# A nanobody against a Flavobacterium YopX domain protein

The starting design was a 115-residue nanobody that lay across a partly helical face of its target, a YopX protein domain-containing protein from Flavobacterium. Structures and outcomes alike came from computational prediction, and none was confirmed by experiment.

Target sequence: MKYKDELVFIDNETGEKLIFNFNTWIEVIKGIIVKYTNKDSLEAEDLIMKRNFLMPETYNQVIFYSHDTEYHWAMLLVYGDNYWLNGINSDEPIDYLEWDQEYRKVNSLKEESFEFV

Starting nanobody: EVQLVESGGGLVQAGESLRLSCAASGSTLSGYIVGWYRQPPGKQREGVAAISSIGRTKYAESVKGRFAISKANAKNTVYLQMNSLRPEDTAVYYCKVFTEPDAYWGQGTQVTVSS

Co-folded model of the target and the binder:
């Protein structure tokens, strides 16, 4: 599967510009699954492929992805709908920010998945 | 298709409060992101507040500490509590729901704040 970074969207209603680093977003979600759950890399890839994130065509579609964290999306993929009501915390772990920054650096990913310009 | 109806707007004095409601039909709001936007006279529509699928909130800097967004899933309704209103808050207020394939707007409700 091929995801792209540096996708540009403009909200026609407000004029807000957004850069979506889609490949970075997907790779960070995959990394979270491997780091913070009992799934391995192949299982994480399978979960992402089955979810079938479509290439966004509009600003609104990107906002739908952006309002919840990469951690939320990872937990949603592994544990399913309403996971936060069933004993799985939606808050990022204490070490998450440090792990996230290092993960992006080591894997040559963008520093941000969403850039509001 | 989701249909949204805003209510609760009106004419108030500076410093007063209003509570806007956005009632949804045609689909549940649980699992979706809902935002409040406003369009001041002669200006572009701007974001005011948003609530995520899991209840996390975000606010425009100009309204932080004065406005509070909330969601009542049992009533399929999102609220905007607006306190300490100022004349610059005068606008038509719209709710917007973001679903994965598309987004839907309400028709808007007028808020006018006189000095």

Residues are numbered sequentially along each chain, without an antibody numbering scheme. In CDR1, I33 rested on target F64 and H67. In CDR2, S52 and S53 hydrogen-bonded to target D68, I54 touched target W84, and R56 reached target S90 and D91. CDR3 covered the target from N60 to Y65 and reached R51, while framework Y37, Q44, R45 and W105 met the target loop carrying E13 and T14.

Each variant was made from the best design so far, called the baseline, and compared with it.

## CDR2 and CDR1 around target H67 and D68

Per the model, S52D probably impaired recognition of the target severely. The serine had hydrogen-bonded to target D68, whereas the aspartate variant could not be placed with confidence. Repulsion between neighboring carboxylates is a plausible cause.

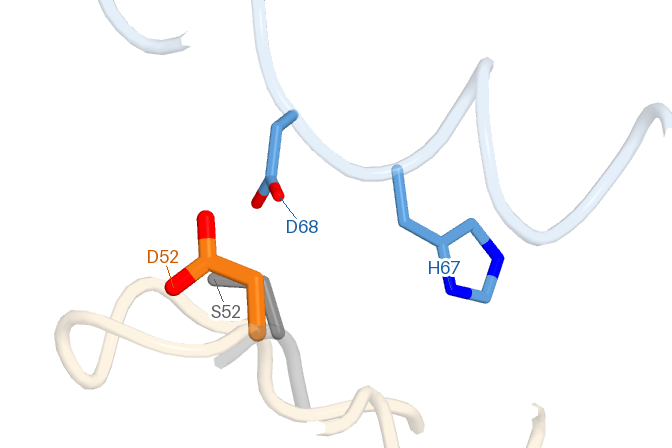
S52D is shown with target H67 and D68; in close-ups the old side chain is gray, the new one orange and the target's residues blue. In every panel, a dashed line is a polar contact in that particular model; a bond that most other predictions lack is treated as absent in the text.

The next edit was K58F, and the resulting nanobody was predicted to bind more tightly than the baseline. The lysine had no consistent partner, but phenylalanine lay against target H67, whose flat imidazole suits an aromatic neighbor. Binder S53 added a backbone hydrogen bond to target D68, although binder R56 let go of target S90 and D91. K58F was carried forward.

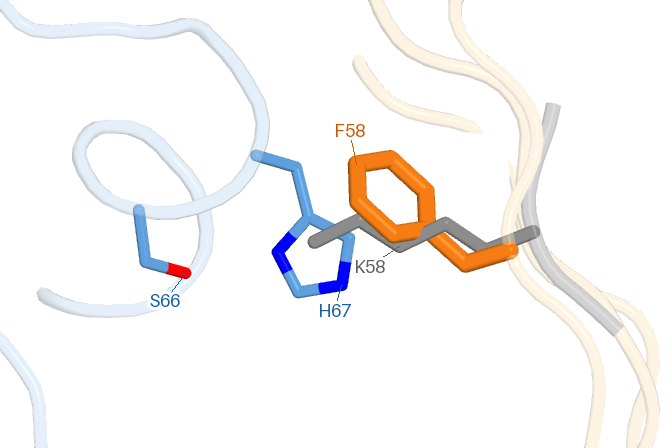
K58F is shown with target S66 and H67.

With S52Y introduced, the prediction was much looser binding. The serine had fitted against target H67 while bonding to D68, and tyrosine left no reliable binding arrangement. Its hydroxyl sits at the end of a bulky ring, probably too far out to replace the serine's.

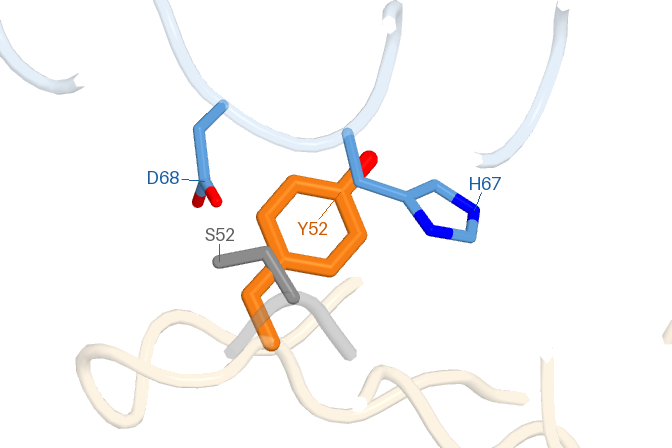
S52Y is shown beside target H67 and D68.

The model suggested that I33V left recognition of the target about intact. Both side chains rested on target H67, so isoleucine's extra carbon seemed dispensable. The baseline kept I33.

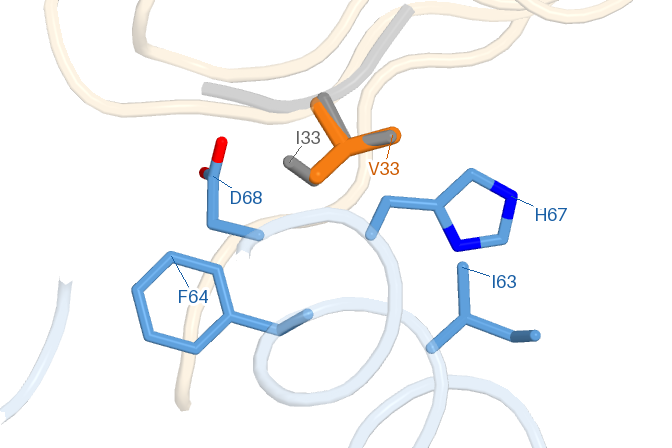
I33V is shown among target I63, F64, H67 and D68.

## The loops along target N60 to D68

Evaluating P101E gave a binder expected to be tighter than the baseline. Proline and glutamate each only grazed target Q61, so the contacts did not explain the gain. P101E joined K58F in the baseline.

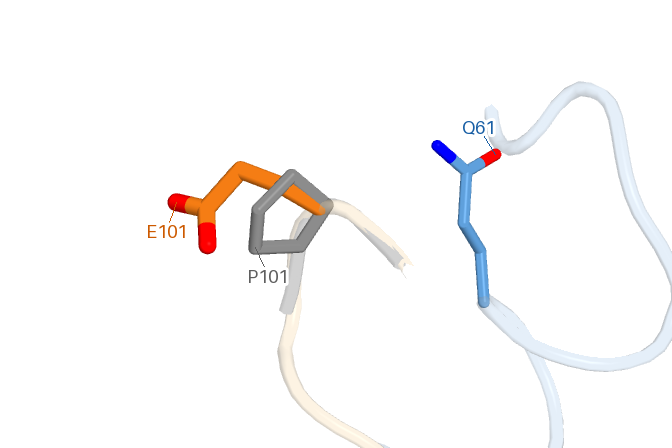
P101E is shown with target Q61.

When F58V was introduced, computed binding became far looser. Valine scarcely reached target H67, which phenylalanine had covered. Binder R56 regained its salt bridge to target D91 and binder E100 picked up target L54, but framework Y37, Q44 and R45 lost their contacts with the target's E13 and T14 loop. A broad ring at position 58 may have steadied the whole nanobody's orientation.

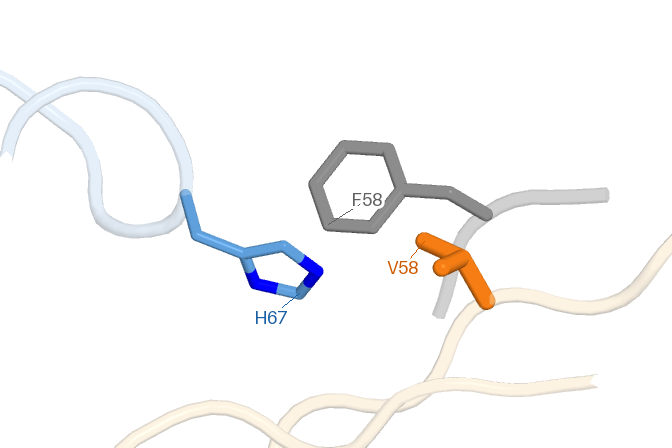
F58V is shown beside target H67.

According to the model, I33Y, S52H, K96L and E100W together probably damaged recognition badly. No dependable complex emerged. The edits removed the side chains that bonded to target D68 (S52), N60 (K96), and R51 and Y65 (E100), and put a large ring where I33 had met target F64 and H67. No single edit could be blamed.

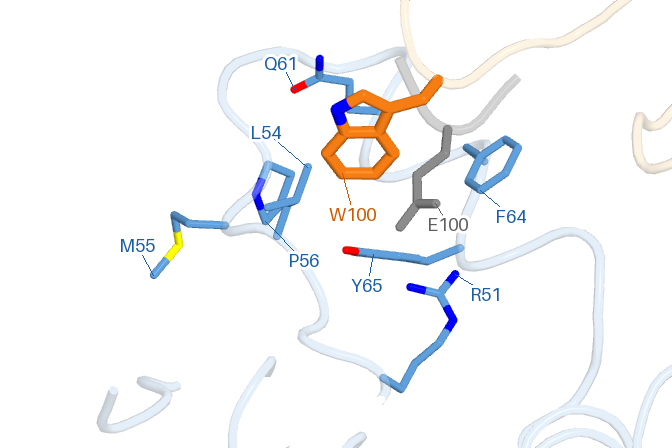
E100W is shown with target R51, L54, M55, P56, Q61, F64 and Y65.

The combination of G31I, F58K, T99I and A103G yielded a far looser predicted binder than the baseline. Lysine at 58 only brushed target H67, and glycine at 103 retained little contact with target N60. I31 found no regular partner, and I99, like the threonine, skimmed target F64. Binder F98 gained contact with that residue, but binder S52 lost its packing on target H67 and S53 its backbone bond to target D68. Undoing the earlier gain at 58 probably contributed.

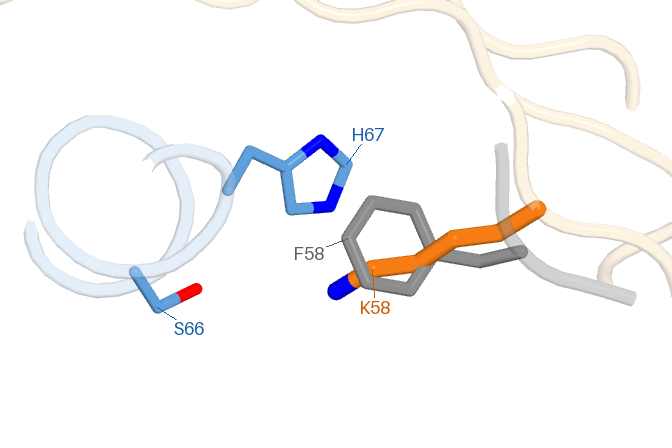
F58K is shown with target S66 and H67.

Introducing E100N led to much weaker modelled binding. The glutamate had formed a salt bridge with target R51 and a hydrogen bond to Y65 while lying along F64. Asparagine, shorter and neutral, kept only the F64 contact, which suggested that charge, reach or both mattered.

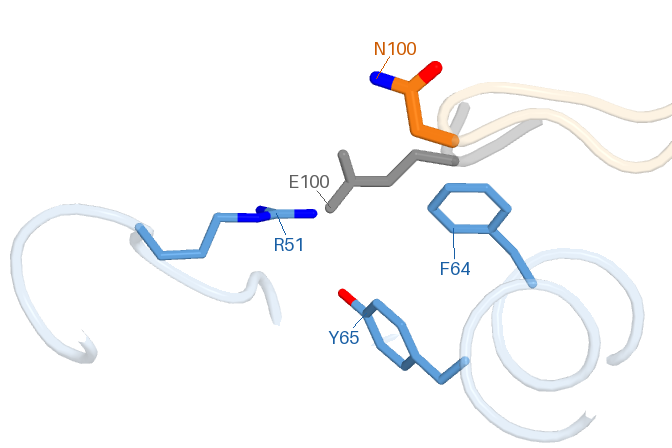
E100N is shown with target R51, F64 and Y65.

Per the model, I33A, F58A, T99G and E101L probably weakened recognition greatly. Alanine at 33 kept target H67 but lost F64, and alanine at 58 had no lasting contact. G99 and L101 remained peripheral, and binder R56 came off target T69. Stripping away nonpolar surface was a likely cause, though the edits were not separated.

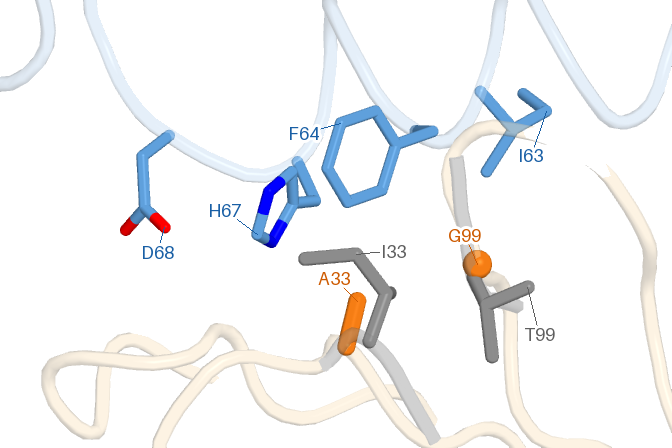
I33A and T99G are shown with target I63, F64, H67 and D68.

## CDR3 and the target's N60, I63 and R51

The variant carrying F98P was computed to be a far looser binder than the baseline. Phenylalanine had lain across target N60 and I63, and with proline the complex could not be modelled confidently. Proline both removes the aromatic surface and restricts the backbone, and either might have been responsible.

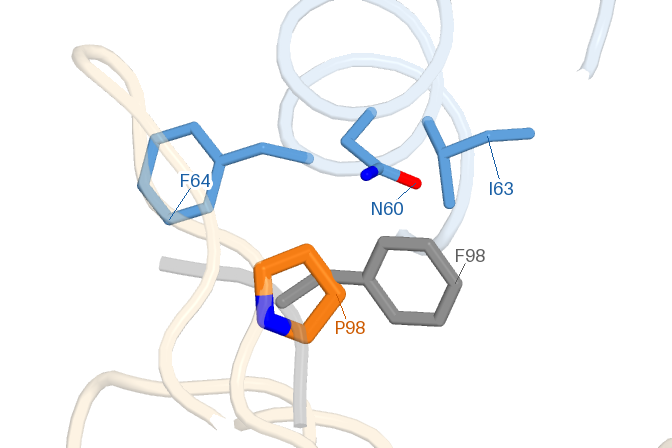
F98P is shown with target N60, I63 and F64.

With F98M in place, the expected result was much looser binding. Methionine still touched target I63 but no longer N60. Binder A103 also left target N60, binder R56 left target T69, and binder S53 lost its backbone bond to target D68. Hydrophobicity alone was apparently insufficient without the ring's shape.

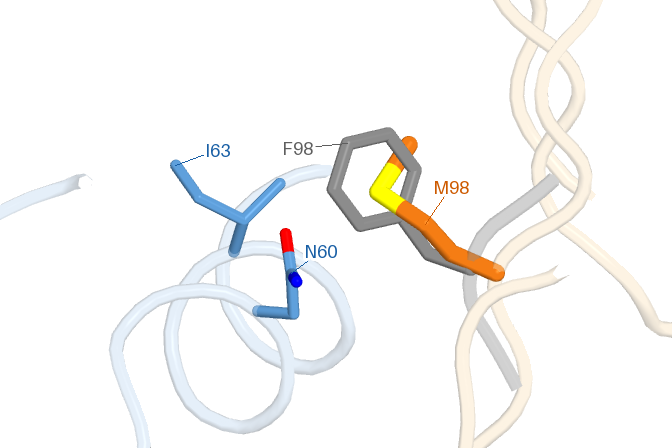
F98M is shown with target N60 and I63.

The model indicated that E100D probably impaired recognition sharply. Aspartate retained the charge and the contact with target F64, yet bonded to neither R51 nor Y65. Together with E100N, this implied that glutamate's additional methylene was needed to reach those partners.

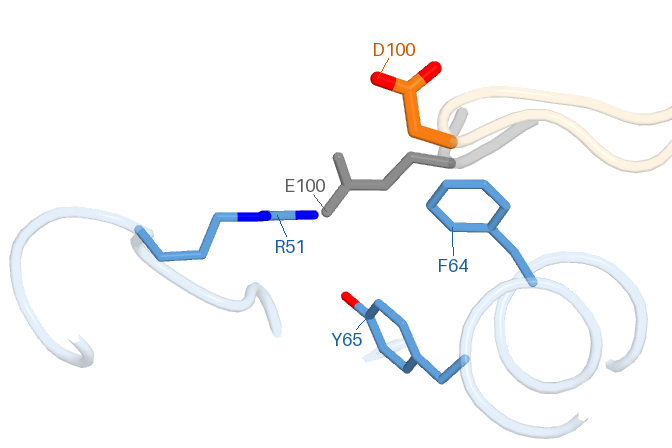
E100D is shown beside target R51, F64 and Y65.

## CDR1 and CDR2 from target F64 to W84

Next came A50Y, giving a nanobody predicted to bind about as tightly as the baseline. Alanine had only marginal contact with target H67, whereas tyrosine leaned on it. Binder I33, S52 and F58 already surrounded that histidine, so further coverage may have added little. A50 stayed.

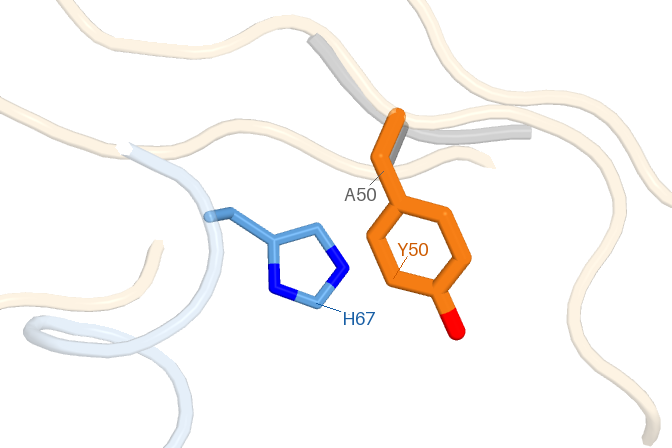
A50Y is shown with target H67.

When Y32D, I33Y, F58K and T99I were introduced, predicted binding loosened drastically. Binder Y32 and T99 had been at the edge of target F64, while I33 and F58 had packed against target H67. The variant had no convincing placement. Crowding at 33 and loss of the ring at 58 were plausible causes, but neither was isolated here.

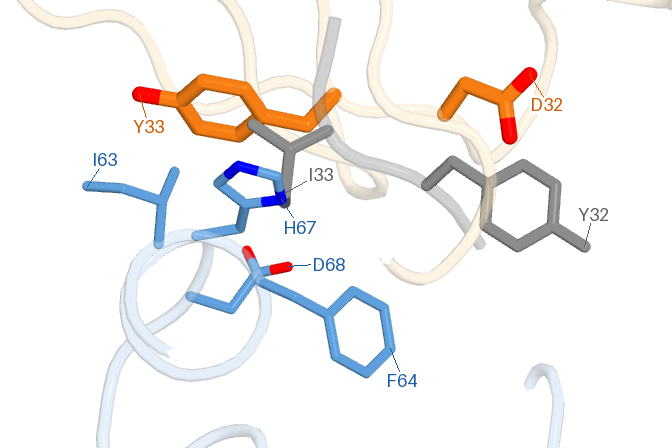
I33Y and Y32D are shown with target I63, F64, H67 and D68.

Per the model, S30T, I33K, S53L and I54V probably reduced recognition by a wide margin. Position 30 stayed clear of the target. K33 added a salt bridge to target D68 and a hydrogen bond to the F64 backbone. L53 traded serine's side-chain bond to target D68 for packing on W84, V54 added contact with target S90, and binder R56 recovered target S90 and D91. These gains did not account for the outcome, though partly burying a lysine can cost more in lost hydration than a salt bridge repays.

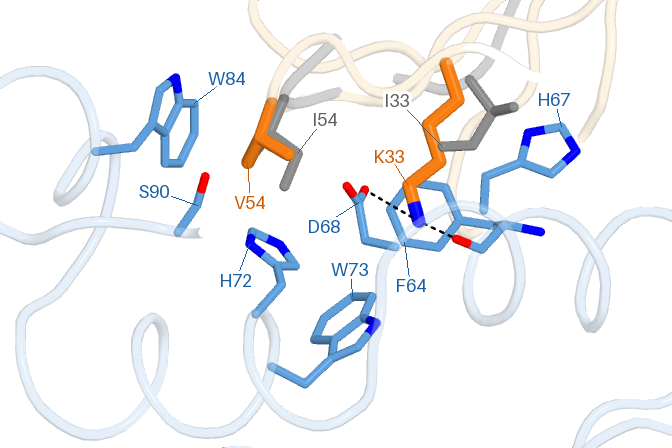
I33K and I54V are shown with target F64, H67, D68, H72, W73, W84 and S90.

With G31P, Y32N, I33V and S53Y evaluated together, the result was a tighter predicted binder than the baseline. Positions 31 and 32 still only skirted target F64, while V33 added target I63 to F64 and H67. Y53 gave up serine's side-chain bond to target D68 but kept the backbone bond, packed against target L76 and W84, and hydrogen-bonded to D81. Tyrosine suits such a patch, offering a ring to nonpolar neighbors and a hydroxyl to an acid. Binder I54 and E100 also gained contacts, while R56 left target T69. Credit belonged to the set, and all four edits were carried forward.

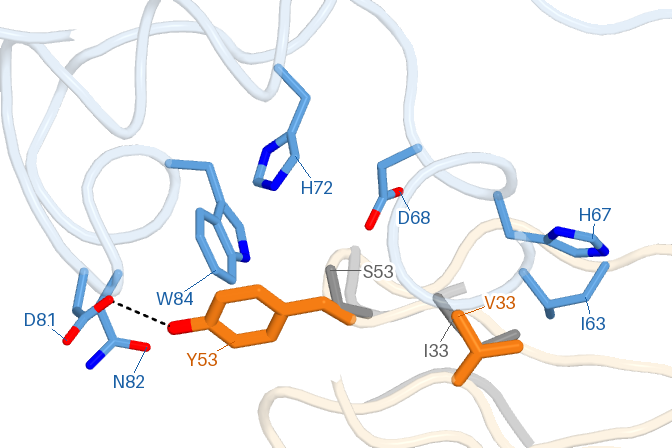
S53Y and I33V are shown with target I63, H67, D68, H72, D81, N82 and W84.

## CDR3 against target N60

Adding A103V gave looser binding in the model. Valine touched target N60 as alanine had, and binder P31 and Y53 gained some packing. However, binder V33 lost target I63, binder E100 lost target L54, and binder Q44 lost a bond to the target E13 backbone. The branched side chain may have nudged the nanobody out of position.

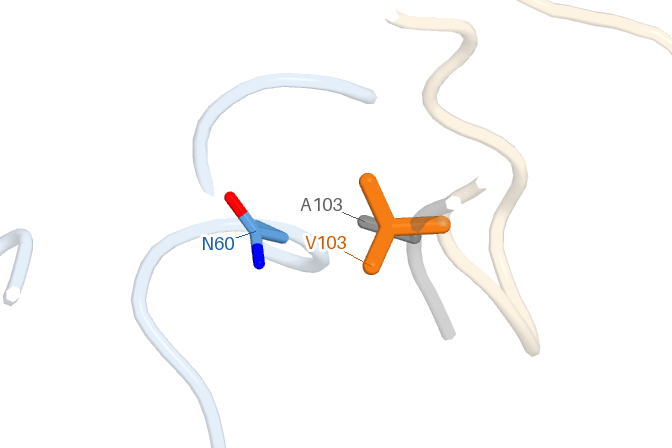
A103V is shown with target N60.

According to the model, F98W probably impaired recognition heavily. Tryptophan kept the packing on target N60 and I63 and added a hydrogen bond to N60, but binder V33 lost target I63 and F64. The larger ring may have held its neighbor away from the helix. Considering proline and methionine too, this site seemed to favor phenylalanine's particular size and shape.

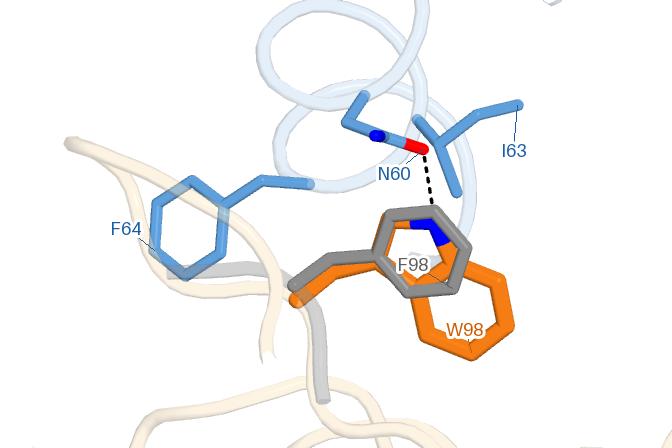
F98W is shown with target N60, I63 and F64.

## The complete interface

The best design carried G31P, Y32N, I33V, S53Y, K58F and P101E. Its predicted binding was far better than that of the starting nanobody, and its interface was modelled with confidence.

Final nanobody: EVQLVESGGGLVQAGESLRLSCAASGSTLSPNVVGWYRQPPGKQREGVAAISYIGRTFYAESVKGRFAISKANAKNTVYLQMNSLRPEDTAVYYCKVFTEEDAYWGQGTQVTVSS

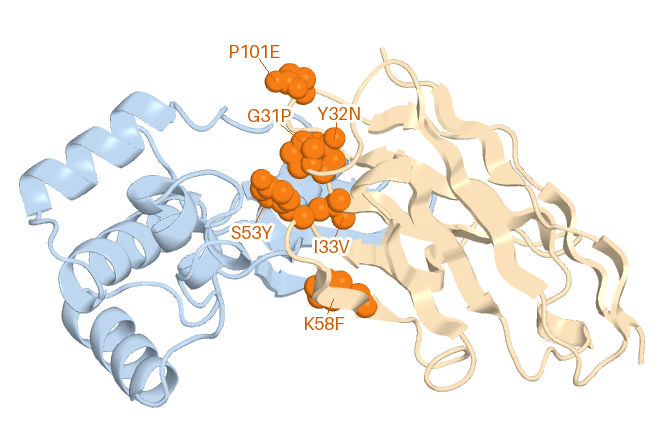
The whole final complex is shown with the target pale blue, the binder pale orange and the side chains that differ from the start as orange spheres.

The predictions favored phenylalanine at binder position 98 against target N60 and I63, and again at 58 against target H67. They favored glutamate at 100, long enough to reach target R51 and Y65, and a small serine at 52 to bond with target D68. Valine or isoleucine suited 33, alanine suited 103, and glutamate was preferred to proline at 101 for unclear reasons. Tyrosine at 53, facing target L76, D81 and W84, was supported only as part of a group. Binder K96 and the framework contacts with target E13 and T14 remained in the final design but were never edited individually.

The predictions argued against acid or bulk at 52, shorter side chains at 100, valine or lysine at 58, valine at 103, and every replacement tried at 98. Added contacts alone did not ensure tighter predicted binding, and a side chain appeared to serve best when it fitted its own patch without displacing its neighbors.